# Redesigning a nanobody against a molybdopterin synthase subunit

The target is the molybdopterin synthase sulfur carrier subunit from Planctomycetaceae.

Target sequence: MNNTSTITIRLFATLREIVGQDQLTFLWHDGLTIAELKQTLLQTYPELEPQFKAIMMARNCSYCKEAQVLQPDDEIAFIPPVSGG

Starting nanobody, numbered sequentially rather than by an antibody scheme: QVQLQESGGGLVQPGGSLRLSCAASGLTPSIDSMGWFRQAPGKEREFVAMIRLSTGSTDYADSVKGRFTISRDNGKNTVYLQMDSLKPEDTAVYYCAAGLRLLGLRNSERAYASWGQGTQVTVSS

Every structure and every effect on binding described here is a computational estimate, not a measurement.

## Round 1: L102A

Q: Does L102A improve or worsen binding to the target?

A: It worsens predicted binding. In the binder's CDR3 loop, L102 nestles against target strand residues L24 and F26 and helix residues T40 and T44. Alanine is probably too short to fill that space, and the variant has no reliable pose.

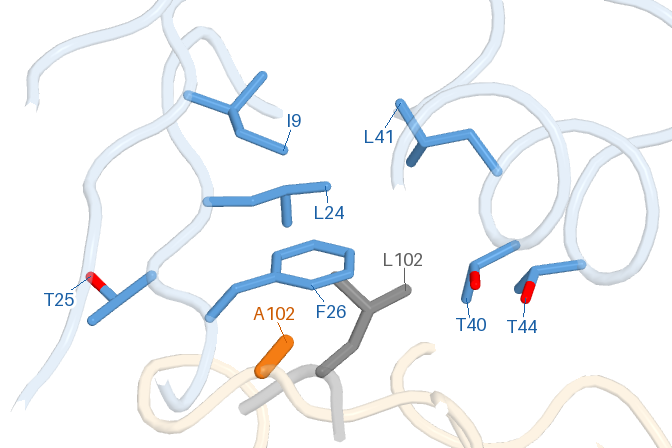
L102A, with the old side chain gray, the new one orange and target residues, including L24, F26, T40 and T44, blue. Each close-up shows one of several predicted models, with close polar atoms joined by dashes; only those that persist from model to model count as bonds in the text.

## Round 2: L102N

Q: Would L102N tighten or loosen the grip on the target?

A: Loosen it greatly, the prediction says. Asparagine is close to leucine in size, yet no clear binding mode emerges. Its polar amide likely suits the greasy patch at target L24 and F26 poorly.

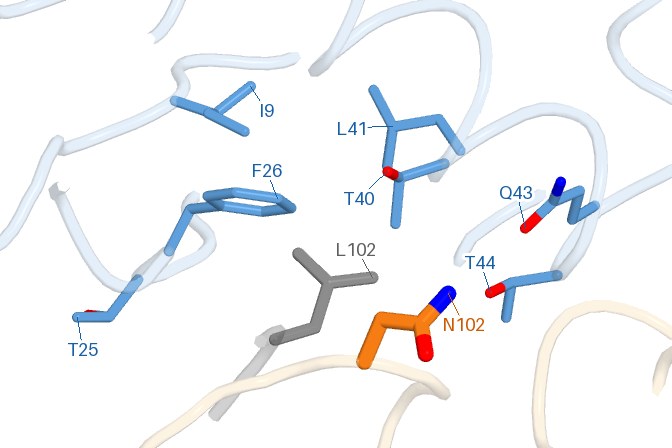
L102N beside target F26, T40, L41 and T44.

## Round 3: L102P, L105R and R110E

Q: Would this variant bind better or worse than the working design?

A: Far worse, as modelled, with no trustworthy placement. Proline replaces the well-packed L102, and arginine adds charge where L105 grazed the target. Glutamate reverses the charge of binder R110, which formed a salt bridge with target E47. Repulsion is plausible, but the effects cannot be separated.

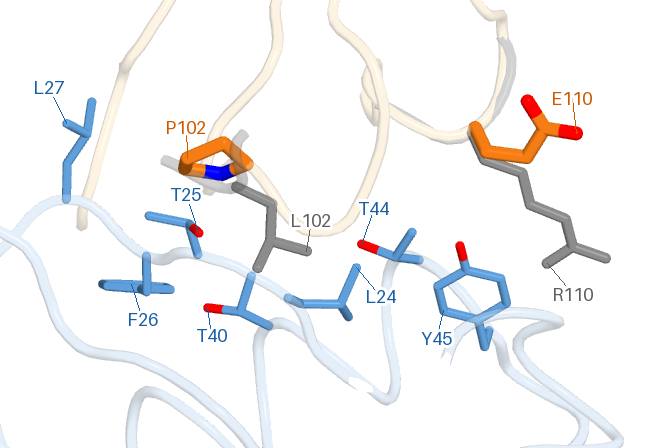
L102P and R110E laid onto the earlier pose, near target L24, F26, T44 and Y45.

## Round 4: L103H

Q: Does L103H favour binding or disfavour it?

A: It is predicted to disfavour it. Binder L103 shares a backbone hydrogen bond with target T25 and rests against T25 and L27. Histidine could in principle keep that bond, so the variant's uncertain pose may reflect a poorer fit for its polar ring.

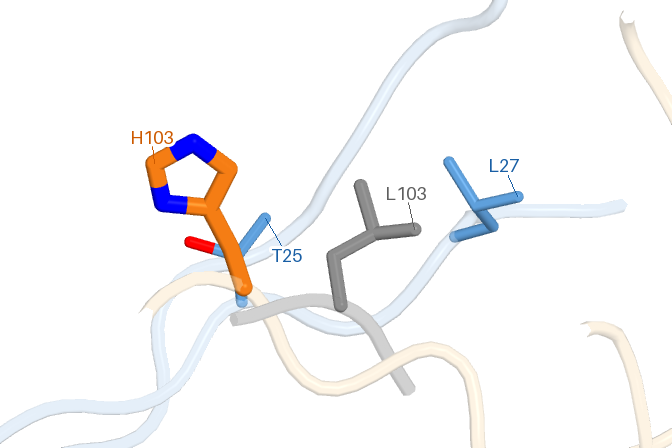
L103H next to target T25 and L27.

## Round 5: S30D, L105Y and R110K

Q: Gain, loss or no change from this trio?

A: A predicted loss, with the pose unresolved. Binder S30 had no lasting contact and L105 only faint ones, whereas R110 engaged target Y45, E47 and the T44 backbone. Lysine keeps the charge but may not reproduce arginine's hydrogen bonds, though the other changes could also be responsible.

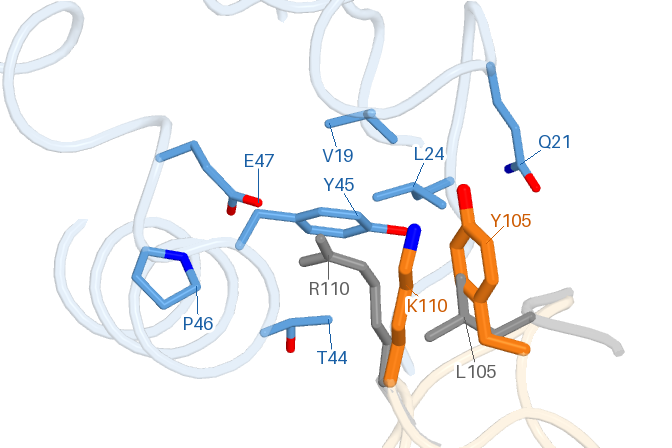
R110K and L105Y laid onto the earlier pose, near target Q21, L24, Y45 and E47.

## Round 6: R101W

Q: What happens to binding in the R101W variant?

A: It is expected to go down. Binder R101 lies along target F26, L27 and H29, pairing its backbone with that of L27. A rigid indole may not follow this surface as flexible arginine does, and the variant cannot be placed reliably.

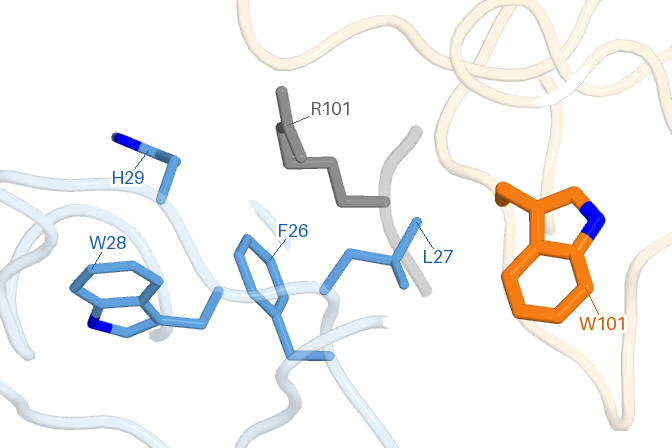
R101W laid onto the earlier pose, beside target F26, L27, W28 and H29.

## Round 7: R101G

Q: Does R101G improve or worsen binding?

A: It worsens computed binding and leaves the pose in doubt. Glycine removes the side chain that lay along target F26, L27 and H29, and its flexibility may also unsettle the backbone pairing.

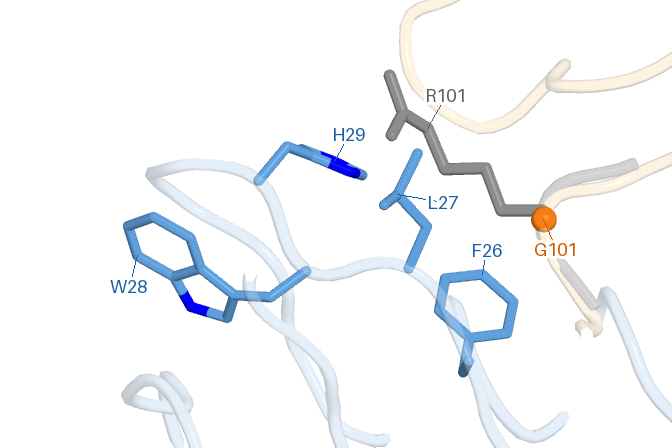
R101G with target F26, L27, W28 and H29.

## Round 8: T55S

Q: Would T55S tighten or loosen the grip?

A: Neither, by prediction. T55, in the binder's CDR2, only brushes target T4, so its methyl group probably matters little. Serine makes no persistent contact, and binder L102 slips off target L24 at no evident cost. The starting sequence remains the working design.

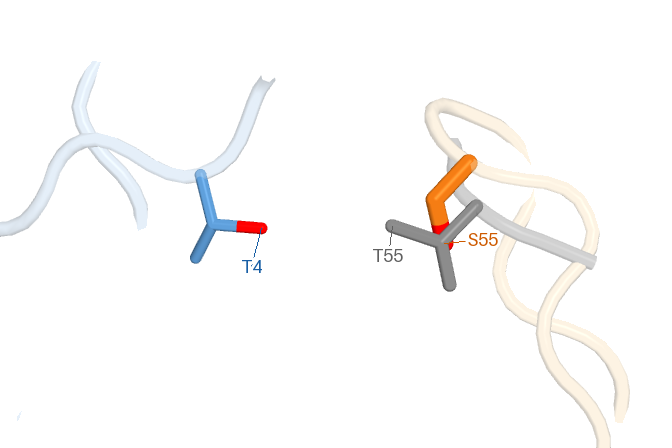
T55S near target T4.

## Round 9: S30G, R52I and R101L

Q: Would this combination bind better or worse than the working design?

A: Worse, as computed, with no dependable pose. Binder R52 and R101 both leaned on target L27, while S30 had no regular partner. The shorter, branched replacements for arginine may cover that strand less well, but no change is isolated.

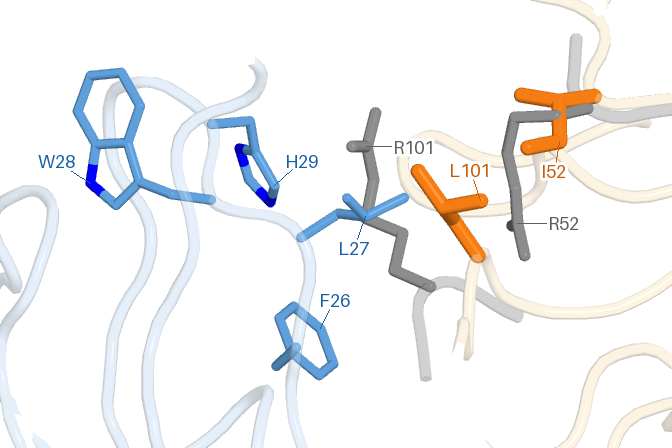
R101L and R52I laid onto the earlier pose, beside target F26, L27 and H29.

## Round 10: R101P and L105P

Q: Do these prolines favour binding or disfavour it?

A: They disfavour it in the prediction, and the pose is unclear. Proline lacks a backbone NH, which could disturb the pairing of binder position 101 with target L27. The proline replacing the lightly engaged L105 may also distort the loop.

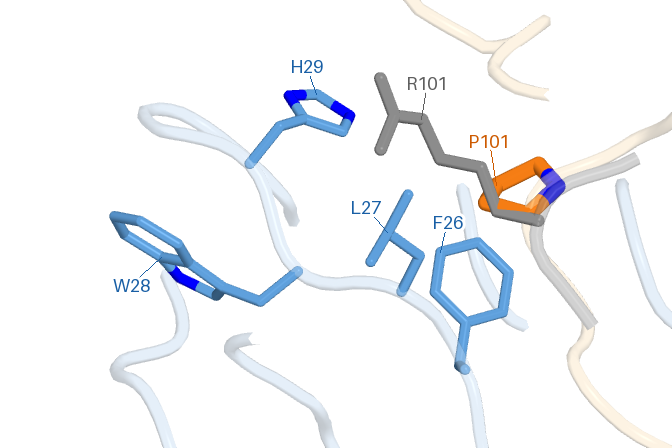
R101P facing target F26, L27, W28 and H29.

## Round 11: R110L

Q: Gain, loss or no change from R110L?

A: A large predicted loss, with no settled pose. Leucine might still lean on target Y45, but its side chain can form neither the salt bridge to E47 nor the hydrogen bond to the T44 backbone. This single change suggests those polar links matter greatly.

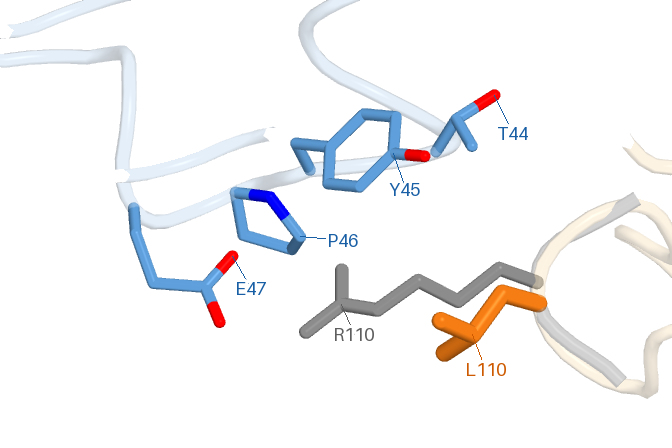
R110L laid onto the earlier pose, near target T44, Y45, P46 and E47.

## Round 12: R106H and A113P

Q: What happens to binding with R106H and A113P?

A: It is predicted to go up, and both changes enter the working design. Binder position 106 has no stable contact before or after, while P113 just grazes target Q43, where alanine had no steady partner. Binder L100 gains contact with Q43, but D32 leaves target L27 and L102 leaves L24 and F26. These contacts do not explain the gain, though proline may help by stiffening CDR3.

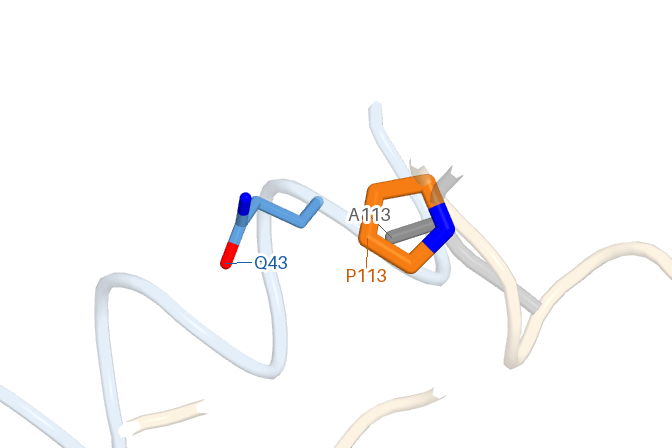
A113P near target Q43.

## Round 13: T55D, L100N and S108L

Q: Do these changes improve or worsen binding?

A: They improve predicted binding greatly, and all are carried forward. Binder L100 rested on target T40 and Q43; asparagine keeps the T40 contact and hydrogen bonds to T44, plausibly a better match for this polar helix face. Binder R101 gains a salt bridge to target E36, and L102 regains L24 and F26. Neither D55 nor L108 holds a contact, but either could contribute indirectly.

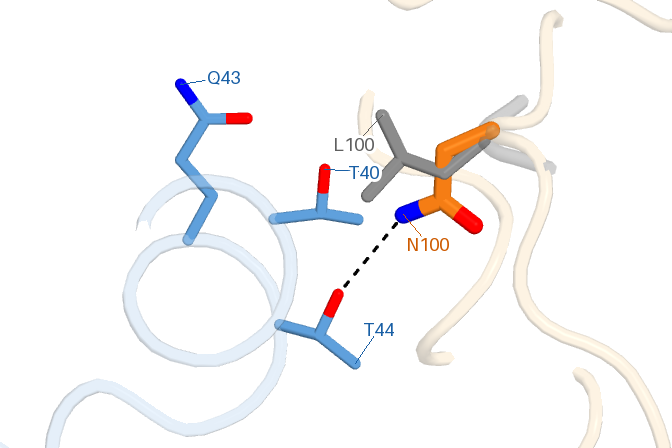
L100N against target T40, Q43 and T44.

## Round 14: R52K, L103T and R110Y

Q: Would this set tighten or loosen the grip?

A: Loosen it sharply, as modelled. Binder T103 trades leucine's packing for extra hydrogen bonds with target T25, and K52 scarcely reaches target L27. Binder Y110 sits against target T44 and Y45 without arginine's hydrogen bond or salt bridge. The new bonds apparently cannot offset the losses.

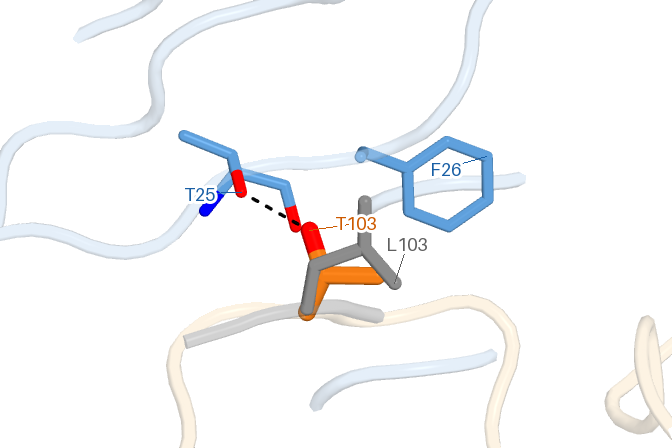
L103T beside target T25 and F26.

## Round 15: R52W, N100Q and R110S

Q: Would this variant bind better or worse than the working design?

A: Far worse, by prediction, with no convincing pose. Tryptophan adds bulk where R52 met target L27, glutamine lengthens the side chain that bonded to T44, and serine cannot form a salt bridge with E47. Any of these could contribute.

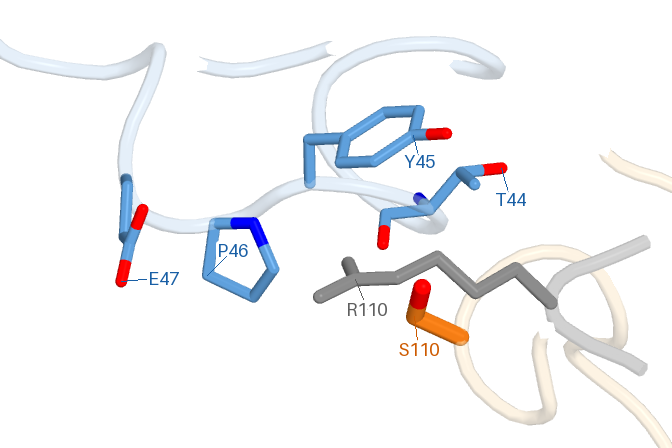
R110S with target T44, Y45, P46 and E47.

## Round 16: N100W and H106T

Q: Does this pair favour binding or disfavour it?

A: It strongly disfavours computed binding. Binder W100 keeps the contact with target T40 and a hydrogen bond to T44, and also meets Q43. By now binder H106 touches target Q21 and bonds to it through the backbone, as does T106. The local contacts therefore explain little. Elsewhere, binder R101 loses target E36 and L102 loses L41, perhaps because the loop shifts.

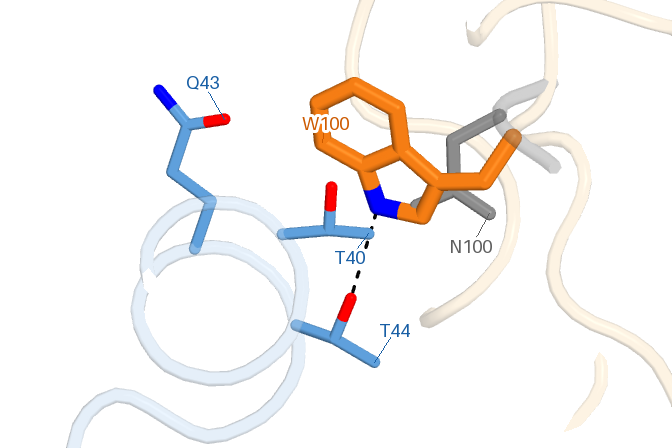
N100W against target T40, Q43 and T44.

## Round 17: L105T and R110Q

Q: Gain, loss or no change from L105T with R110Q?

A: A predicted loss. Binder L105 now rests on target L24, which threonine only skims. Neutral Q110 hardly reaches target T44 and Y45 and gives up the E47 salt bridge, a likely cost. Binder R101 also exchanges its bridge to target E36 for a hydrogen bond to the L27 backbone.

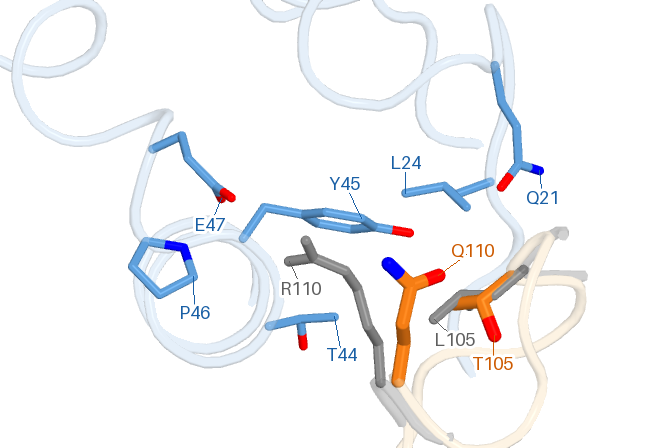
R110Q and L105T near target L24, T44, Y45 and E47.

## Round 18: S33A

Q: What happens to binding in the S33A variant?

A: It is expected to go up, and S33A joins the working design. Neither residue at this CDR1 position keeps contact with the target, so the effect is probably indirect. Binder P29 now meets target H29, N100 hydrogen bonds to Q43, and R101 adds a bond to the L27 backbone. In exchange, binder R101, L102 and G104 lose their links to target E36, L41 and Q21, respectively.

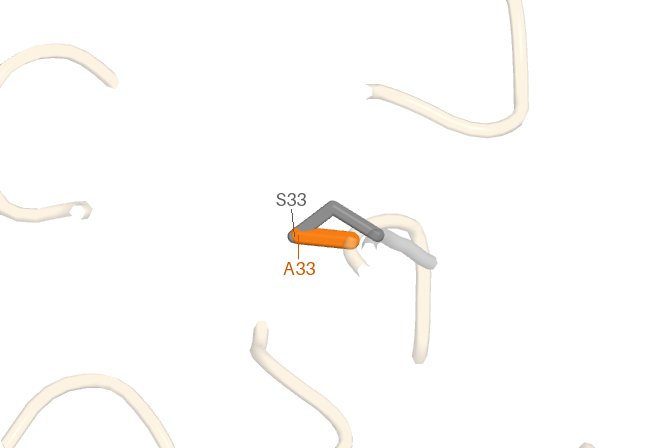
S33A, with no target residue close enough to be drawn.

## Round 19: R110F and P113G

Q: Do R110F and P113G improve or worsen binding?

A: They worsen predicted binding greatly, leaving no credible pose. Binder R110 engaged target Q43, T44, Y45 and E47, and a phenyl ring offers neither its charge nor its side-chain hydrogen bonds. Glycine removes the proline ring now resting on target Q43 and may also slacken the loop.

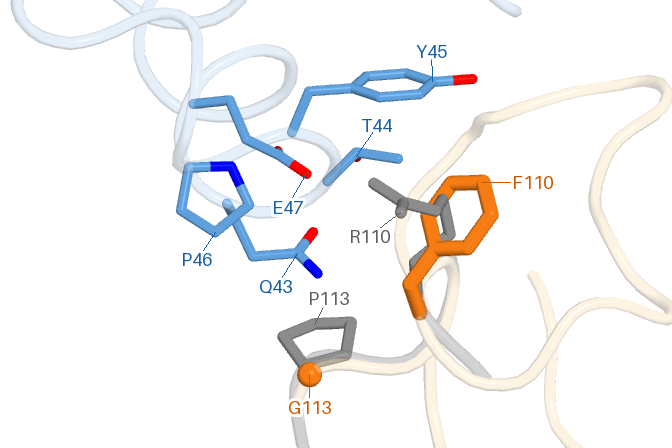
R110F and P113G laid onto the earlier pose, near target Q43, T44, Y45 and E47.

## The final design

The best design comes from round 18. It carries S33A, T55D, L100N, R106H, S108L and A113P, has a confidently modelled interface, and is predicted to bind far better than the start.

Final sequence: QVQLQESGGGLVQPGGSLRLSCAASGLTPSIDAMGWFRQAPGKEREFVAMIRLSDGSTDYADSVKGRFTISRDNGKNTVYLQMDSLKPEDTAVYYCAAGNRLLGLHNLERAYPSWGQGTQVTVSS

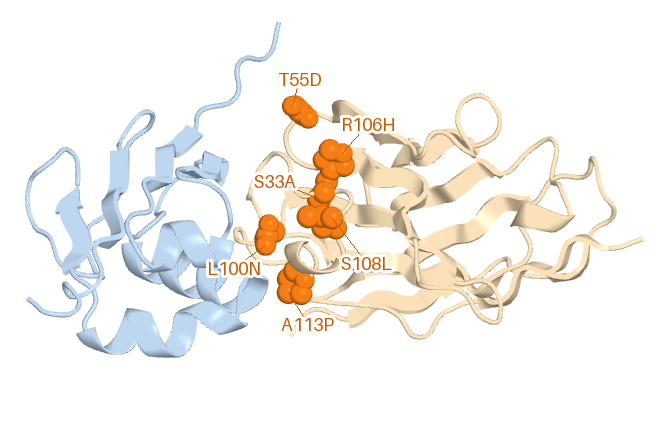
The whole final complex, with the target pale blue, the binder pale orange and side chains that differ from the start as orange spheres.

## What this target wants from a binder

The predictions favour a CDR3 that pairs with the target's strand and reaches across to its helices. Binder positions 101 and 103 supply backbone hydrogen bonds to target L27 and T25, with arginine preferred at 101 and leucine at 103. Between them, position 102 calls for a hydrophobic side chain like leucine against target L24, F26, T40 and T44.

On the helical side, the predictions favour arginine at 110, which combines a salt bridge to target E47, packing against Y45 and a hydrogen bond to the T44 backbone. A compact amide at 100 appears to suit target Q43 and T44, as does proline at 113 beside Q43, though both arrive alongside other changes. Alanine at 33 helps without any steady contact of its own.

The changes to avoid are shrinking L102 or making it polar, putting histidine at 103, and putting glycine or tryptophan at 101. Larger residues at 100 and prolines at 101, 102 or 105 also look unpromising, although they appear only in combinations. Every variant that replaces R110, even with lysine, is predicted to bind worse.